# Nanobody designs against a DNA mismatch endonuclease

The target was a DNA mismatch endonuclease from Betaproteobacteria.

Target sequence: MARVRSRNTAPELALRRALWHQGLRYRLTPKLPGTPDLCFVTKRVAIFVDGCFWHGCPQHYSAPAQNAEFWSHKVASNITRDRKADAALEAEGWTVMRVWEHELKSHLADVVARIEALLDAKN

Starting nanobody, numbered sequentially rather than by an antibody scheme: EVQLVESGGGTVQPGGSLRLSCEVSGTTFNIIGMGWDRQAPGKQRELVATINIVGLIDYADSVKGRFAISRDKDKNTVYLEMNNLKPEDTAVYYCDVLQRDPIFGVNRFSWGQGTQVTVSS

In silico complex, binder last:
Amino acid sequence: MARVRSRNTAPELALRRALWHQGLRYRLTPKLPGTPDLCFVTKRVAIFVDGCFWHGCPQHYSAPAQNAEFWSHKVASNITRDRKADAALEAEGWTVMRVWEHELKSHLADVVARIEALLDAKN
Amino acid sequence: EVQLVESGGGTVQPGGSLRLSCEVSGTTFNIIGMGWDRQAPGKQRELVATINIVGLIDYADSVKGRFAISRDKDKNTVYLEMNNLKPEDTAVYYCDVLQRDPIFGVNRFSWGQGTQVTVSS
């Protein structure tokens, strides 16, 4: 059975490379609620890259044909964990940006531009 | 800017039931989730129940099987039906909404003022 990756996916690596190329110096593996995929410490921006199935993407989530109740519960608990992390980060003064994995696959340049604009707006 | 108006709190005996309501109004674009939190005296605020935009629901372990969250899509109203209430359910209950900023994709929470639920004999 193939192992399902939740971090360092190809879209995630592409995002990191694009940000680094633009001169945006993120940190990885921060000690922050929810363990953001990357962050900008000075601007207090935390970024999560969310997989569409496991985080309930409105466009791409559908319950599996088999064991739907079990899998829906697993996805619901992930969303609960996301909400708790968002609230904790916000309470500590962080701005939380969540980007769907499908956005990185099809609109990477737009996502990079949005991150740049967000960082510029936080002076 | 959203406004949250909670109602339905009160005092009940152990084993009793209450139904909380939260009417969400104002600028309601890009609501991606709604929920209920509670805070008992001397405790941290805890998430009790959530419902997201695709209808996924989750509960805290302490209320599973006793509480039911639902929403009225037409009125932006979220409900919490609380059955078989116990003294440990005594708390201020807060409605919450989660919005996503359409420009940057940044998540933001909004909270109601809270409604008191007291379970005592």

All structures and statements about binding here came from computed predictions, not measurements.

## CDR2 and CDR3 around the target helix

The first design was N52->V + L98->G. In the starting nanobody, N52 of CDR2 rested against the target's I79, and L98 of CDR3 against the target's R83. Predicted binding was weaker, and the starting sequence remained the baseline. No reliable pose emerged. Glycine removed a side chain beside R83 and may have loosened CDR3, while valine gave up the polar amide of N52, so either could have been responsible.

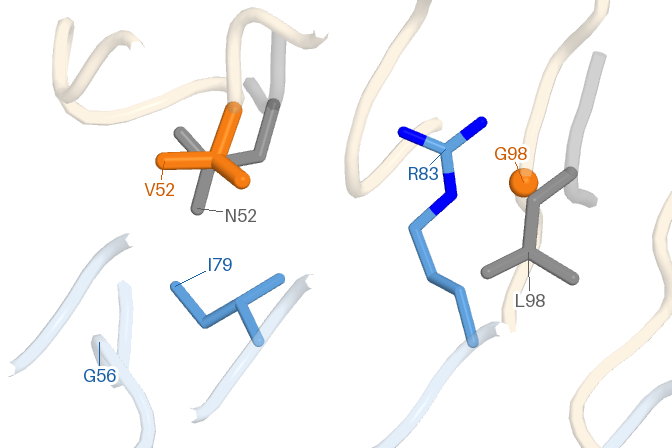
N52->V + L98->G near the target's G56, I79 and R83, with old side chains in gray, new ones in orange and target residues in blue. Throughout, dashed lines are the polar contacts of just the one model drawn; the text follows the consensus of the predictions, so the two can differ.

R108->Y changed a CDR3 arginine that only grazed the target's E90. The design underperformed in silico and was dropped. It could not be placed on the target with confidence. A positive charge near E90 may have helped even without close contact, or the ring may have suited the loop poorly.

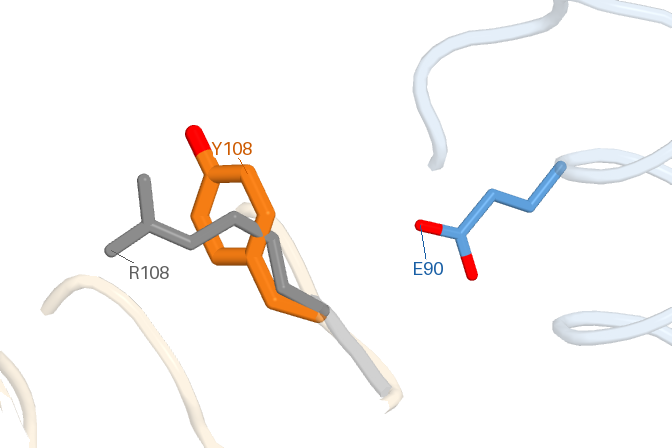
R108->Y beside the target's E90.

In I53->V + V54->F, both original CDR2 residues lay against P58 in a target loop. Computed binding went down, and neither substitution was kept. With no dependable pose to inspect, the cause was uncertain, although a phenyl ring in place of a small valine could have crowded that loop.

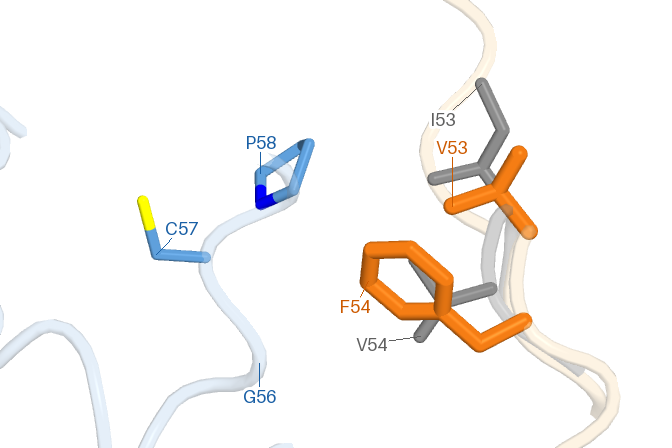
I53->V + V54->F with the target's G56, C57 and P58.

T50->Y enlarged a CDR2 residue that touched the target's R83. This substitution was predicted to be advantageous and entered the baseline. Y50 reached the target's I79 as well as R83. Around it, the binder's framework D37 formed a salt bridge with R83, its L47 also met R83, and its F109 gained a backbone hydrogen bond to the target's E90, while its L98 lost contact with R83. The ring probably filled space along the helix and helped settle the arginine near an acidic partner.

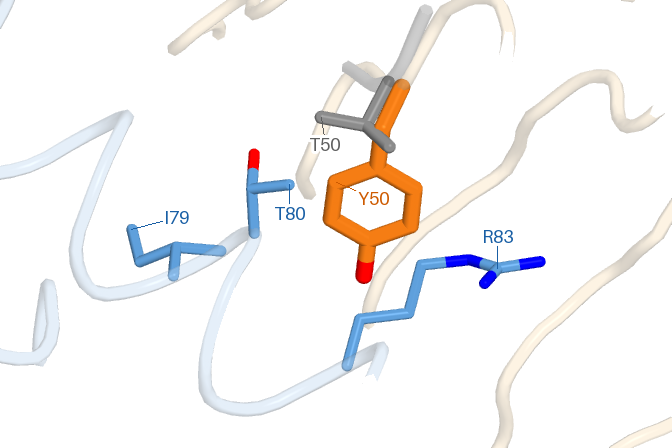
T50->Y with the target's I79, T80 and R83.

D96->E + R108->K preserved both charges in CDR3. The binder's D96 had a salt bridge with the target's R83, and R108 was at the margin of the target's E90. The pair outperformed the baseline in silico and was carried forward. E96 made the same salt bridge, and K108 still hardly met E90, so the contacts did not explain the gain. The longer glutamate may have reached R83 more comfortably, but its effect was not isolated.

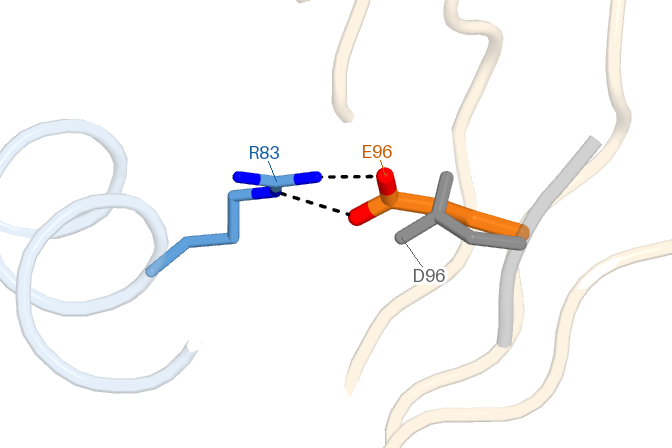
D96->E beside the target's R83.

Next came D58->K + F109->I. D58 of CDR2 sat against the target's A76 and T80, hydrogen bonding to T80, while F109 of CDR3 covered the target's R83, D86, A87 and E90. This design was expected to be a weaker binder and was set aside. K58 still touched A76 and T80, but its hydrogen bonds went to the target's H73 and S77. I109 retained most of the ring's contacts, though it no longer packed against E90, and the binder's L56 lost the target's A76. New hydrogen bonds were evidently no guarantee of improvement. Lysine may have been unwelcome on a helix rich in basic residues, or the branched isoleucine may have fitted poorly.

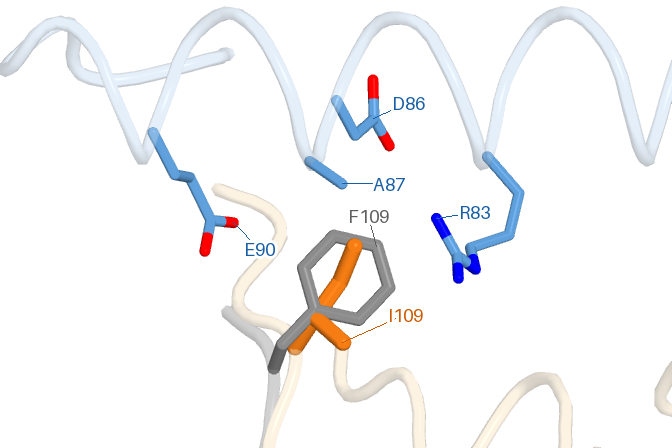
F109->I with the target's R83, D86, A87 and E90.

I53->V + L98->Q altered two residues that were by then only loosely engaged, I53 with the target's P58 and L98 with the target's D86. Computed binding went up, making this the new baseline. Q98 hydrogen bonded to D86, V53 settled against P58, and the binder's V54 picked up the target's Y61. An amide was plausibly a better neighbor for a carboxylate than leucine had been, although the closer CDR2 fit could also have contributed. The result further suggested that V54->F had been the liability in the earlier pairing with I53->V.

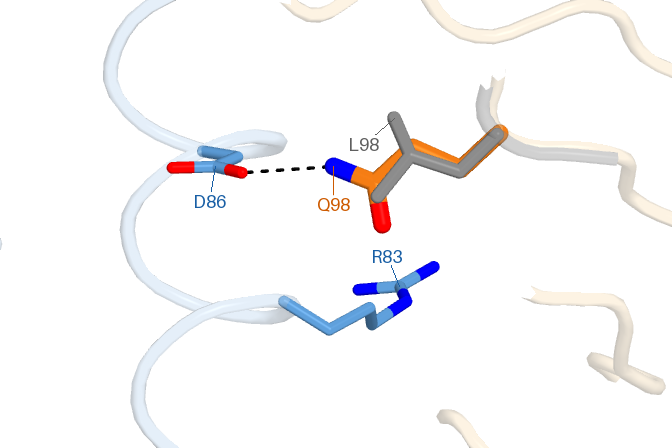
L98->Q with the target's R83 and D86.

## The CDR2 patch and the surroundings of R83

L56->I swapped isomers at a CDR2 position nestled among the target's Y61, S72, V75, A76 and I79. The substitution was predicted to be tolerated, with essentially no change, and the baseline kept its leucine. I56 held all these contacts except S72. This largely nonpolar patch apparently accepted either shape of a medium-sized aliphatic side chain.

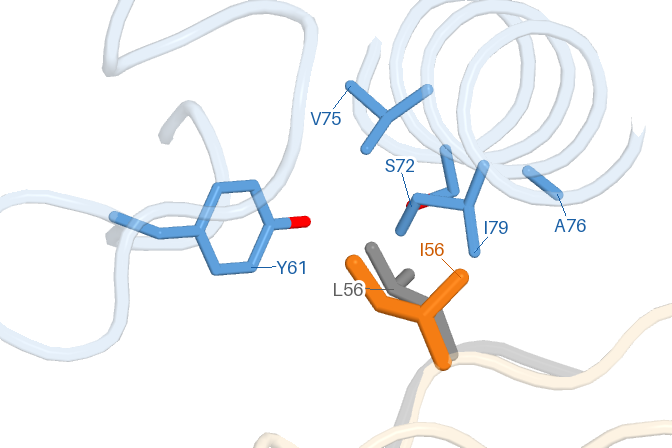
L56->I among the target's Y61, S72, V75, A76 and I79.

Y50->T + Q98->L restored two starting residues. Y50 had lain across the target's I79 and R83, and Q98 had supplied a hydrogen bond to the target's D86. Predicted binding was much weaker, with no trustworthy pose, and both reversions were rejected. Removing the ring and the amide together probably left this part of the helix poorly held, consistent with the earlier gains when they were introduced.

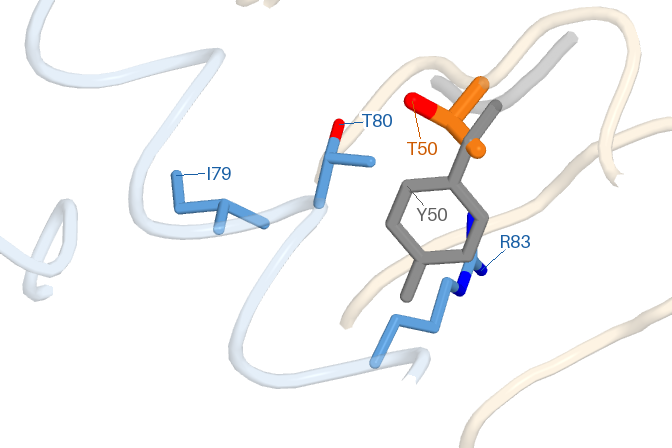
Y50->T with the target's I79, T80 and R83.

## CDR3 along the target strand and helix

Y50->T + N107->L again replaced the tyrosine lying on the target's I79 and R83. N107 of CDR3 hydrogen bonded to the target's D86 and paired backbone to backbone with the target's strand residue V96. The design underperformed in silico, leaving the baseline unchanged. T50 hydrogen bonded to the target's T80 and touched R83, but no longer reached I79, and the binder's D37 and L47 both lost R83. L107 kept the backbone pairing and leaned on the target's R98, but could not hydrogen bond to D86. The backbone bond between the binder's G105 and that R98 also disappeared. Both the arrangement around R83 and the strand pairing seemed to have suffered, so neither substitution could be blamed alone.

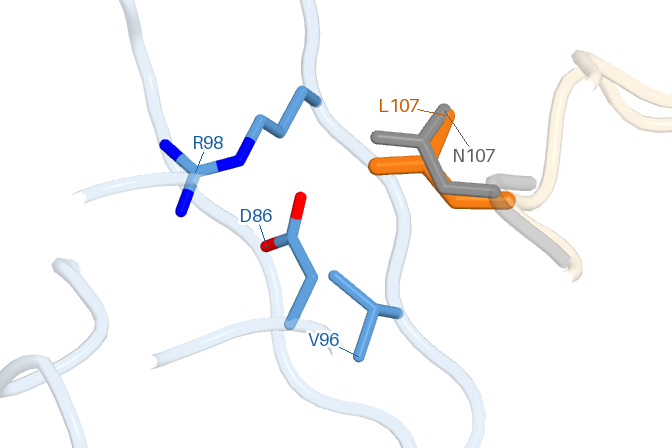
N107->L with the target's D86, V96 and R98.

I103->L + F109->S involved two CDR3 positions. I103 just brushed the target's R114, whereas F109 spread over the target's R83, D86, A87 and E90, with a backbone hydrogen bond to E90. Computed binding fell sharply, and the design was discarded. No convincing complex was obtained. Shrinking a well-packed ring to a small polar serine seemed a likelier cause than exchanging isomers at the periphery.

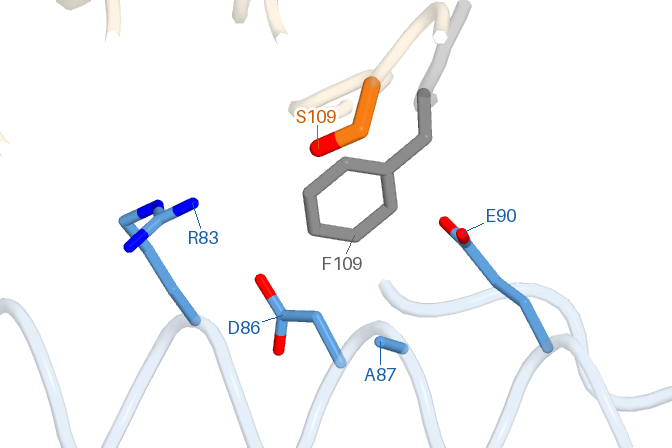
F109->S with the target's R83, D86, A87 and E90.

T28->I + F109->L combined a CDR1 position that had no consistent target contact with another replacement of the ring on the target's R83, D86, A87 and E90. The design was expected to be a stronger binder and became the baseline. I28 made no lasting contact either. L109 packed against R83 and A87 and preserved the backbone bond to E90. The binder's L47 and Y50 gained the target's T80, and its V106 gained the target's M97, although its V54 lost the target's Y61. Leucine may have supplied enough nonpolar bulk while letting its neighbors sit closer, but an indirect effect of I28 could not be excluded.

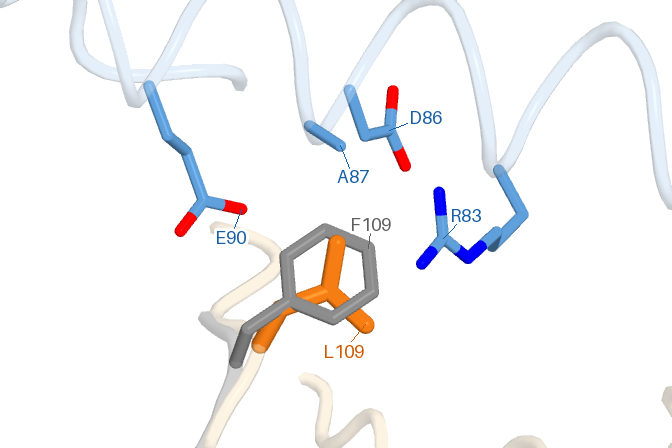
F109->L with the target's R83, D86, A87 and E90.

## Contacts at both ends of the helix

In L56->E + I103->M, the binder's L56 had filled the patch formed by the target's Y61, S72, V75, A76 and I79, while its I103 had scarcely reached the target's R114. The pair was predicted to be severely damaging and was not retained. E56 made only a glancing contact with A76, and M103 had no stable partner. The binder's V54 also came away from the target's P58, and its D58 from A76. A new contact between the binder's R100 and the target's W100 did not compensate. Most likely, a carboxylate was too costly to bury in the nonpolar patch, and CDR2 loosened.

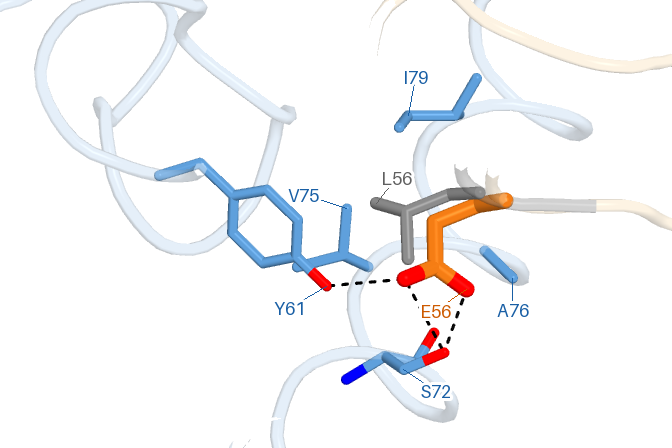
L56->E with the target's Y61, S72, V75, A76 and I79.

G105->V + N107->Q changed the CDR3 residues whose backbones paired with the target's R98 and V96, respectively; N107 also hydrogen bonded to the target's D86. Predicted binding was weaker, so the baseline stood. Q107 kept both hydrogen bonds and added packing against D86, V96 and R98. V105 touched the target's R114 but lost the backbone bond to R98. Glycine may have allowed a conformation that valine could not adopt, with the extra packing failing to repay the lost pairing, though the longer glutamine could also have shifted the loop.

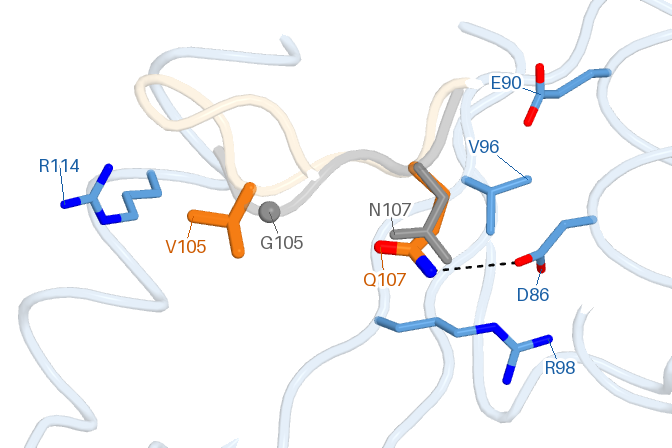
G105->V + N107->Q with the target's D86, E90, V96, R98 and R114.

L56->F + L109->R replaced two leucines, one in the target's patch around Y61, V75 and I79, the other against the target's R83 and A87. The design underperformed by a wide margin in silico and was rejected. Its pose was too uncertain to interpret. Phenylalanine may have overfilled a site that accommodated leucine and isoleucine, and arginine would have brought a positive charge close to R83.

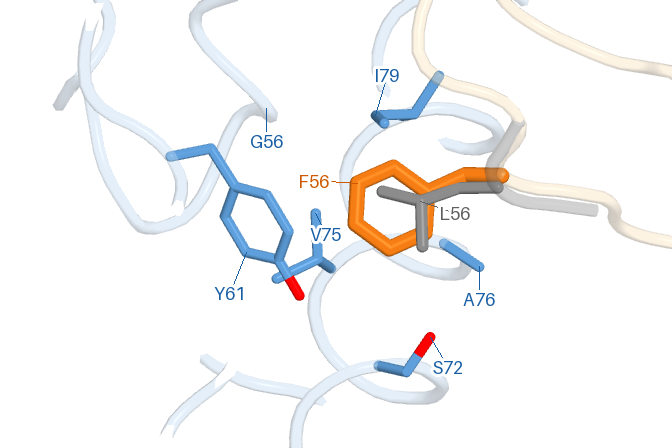
L56->F with the target's G56, Y61, S72, V75, A76 and I79.

## What the target favored

The best design carried T28->I + T50->Y + I53->V + D96->E + L98->Q + R108->K + F109->L. Its interface was modelled with confidence, and its predicted binding was much stronger than that of the starting nanobody.

Final sequence: EVQLVESGGGTVQPGGSLRLSCEVSGTIFNIIGMGWDRQAPGKQRELVAYINVVGLIDYADSVKGRFAISRDKDKNTVYLEMNNLKPEDTAVYYCEVQQRDPIFGVNKLSWGQGTQVTVSS

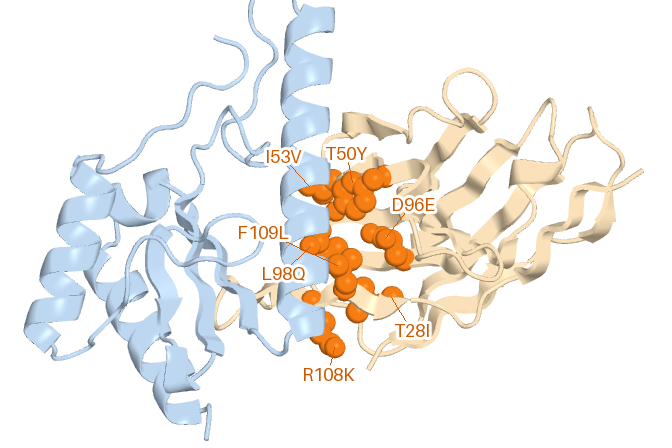
The final complex, with the target in pale blue, the binder in pale orange and side chains differing from the start as orange spheres.

The predictions favored a binder organized around the target's R83, with acidic partners at binder positions 37 and 96 and a tyrosine at 50 spanning the target's I79, T80 and R83. The tyrosine was the only gain traced to a single substitution. Nearby, the preferred designs offered amides at 98 and 107 to the target's D86, leucine at 109 to R83 and A87, and aspartate at 58 to T80. Lysine or arginine at 108 fared better than tyrosine.

In CDR2, the predictions favored leucine or isoleucine at 56 for the target's Y61, V75 and I79 patch, and compact valines at 53 and 54 against P58. In CDR3, they favored keeping G105 and N107 paired with the target strand, while F104 and V106 covered the target's L118.

The choices to avoid, inferred mostly from paired substitutions, were a charge or ring at binder position 56, a ring at 54, lysine at 58, serine or arginine at 109, and any change that traded backbone pairing with the strand for extra side-chain contact.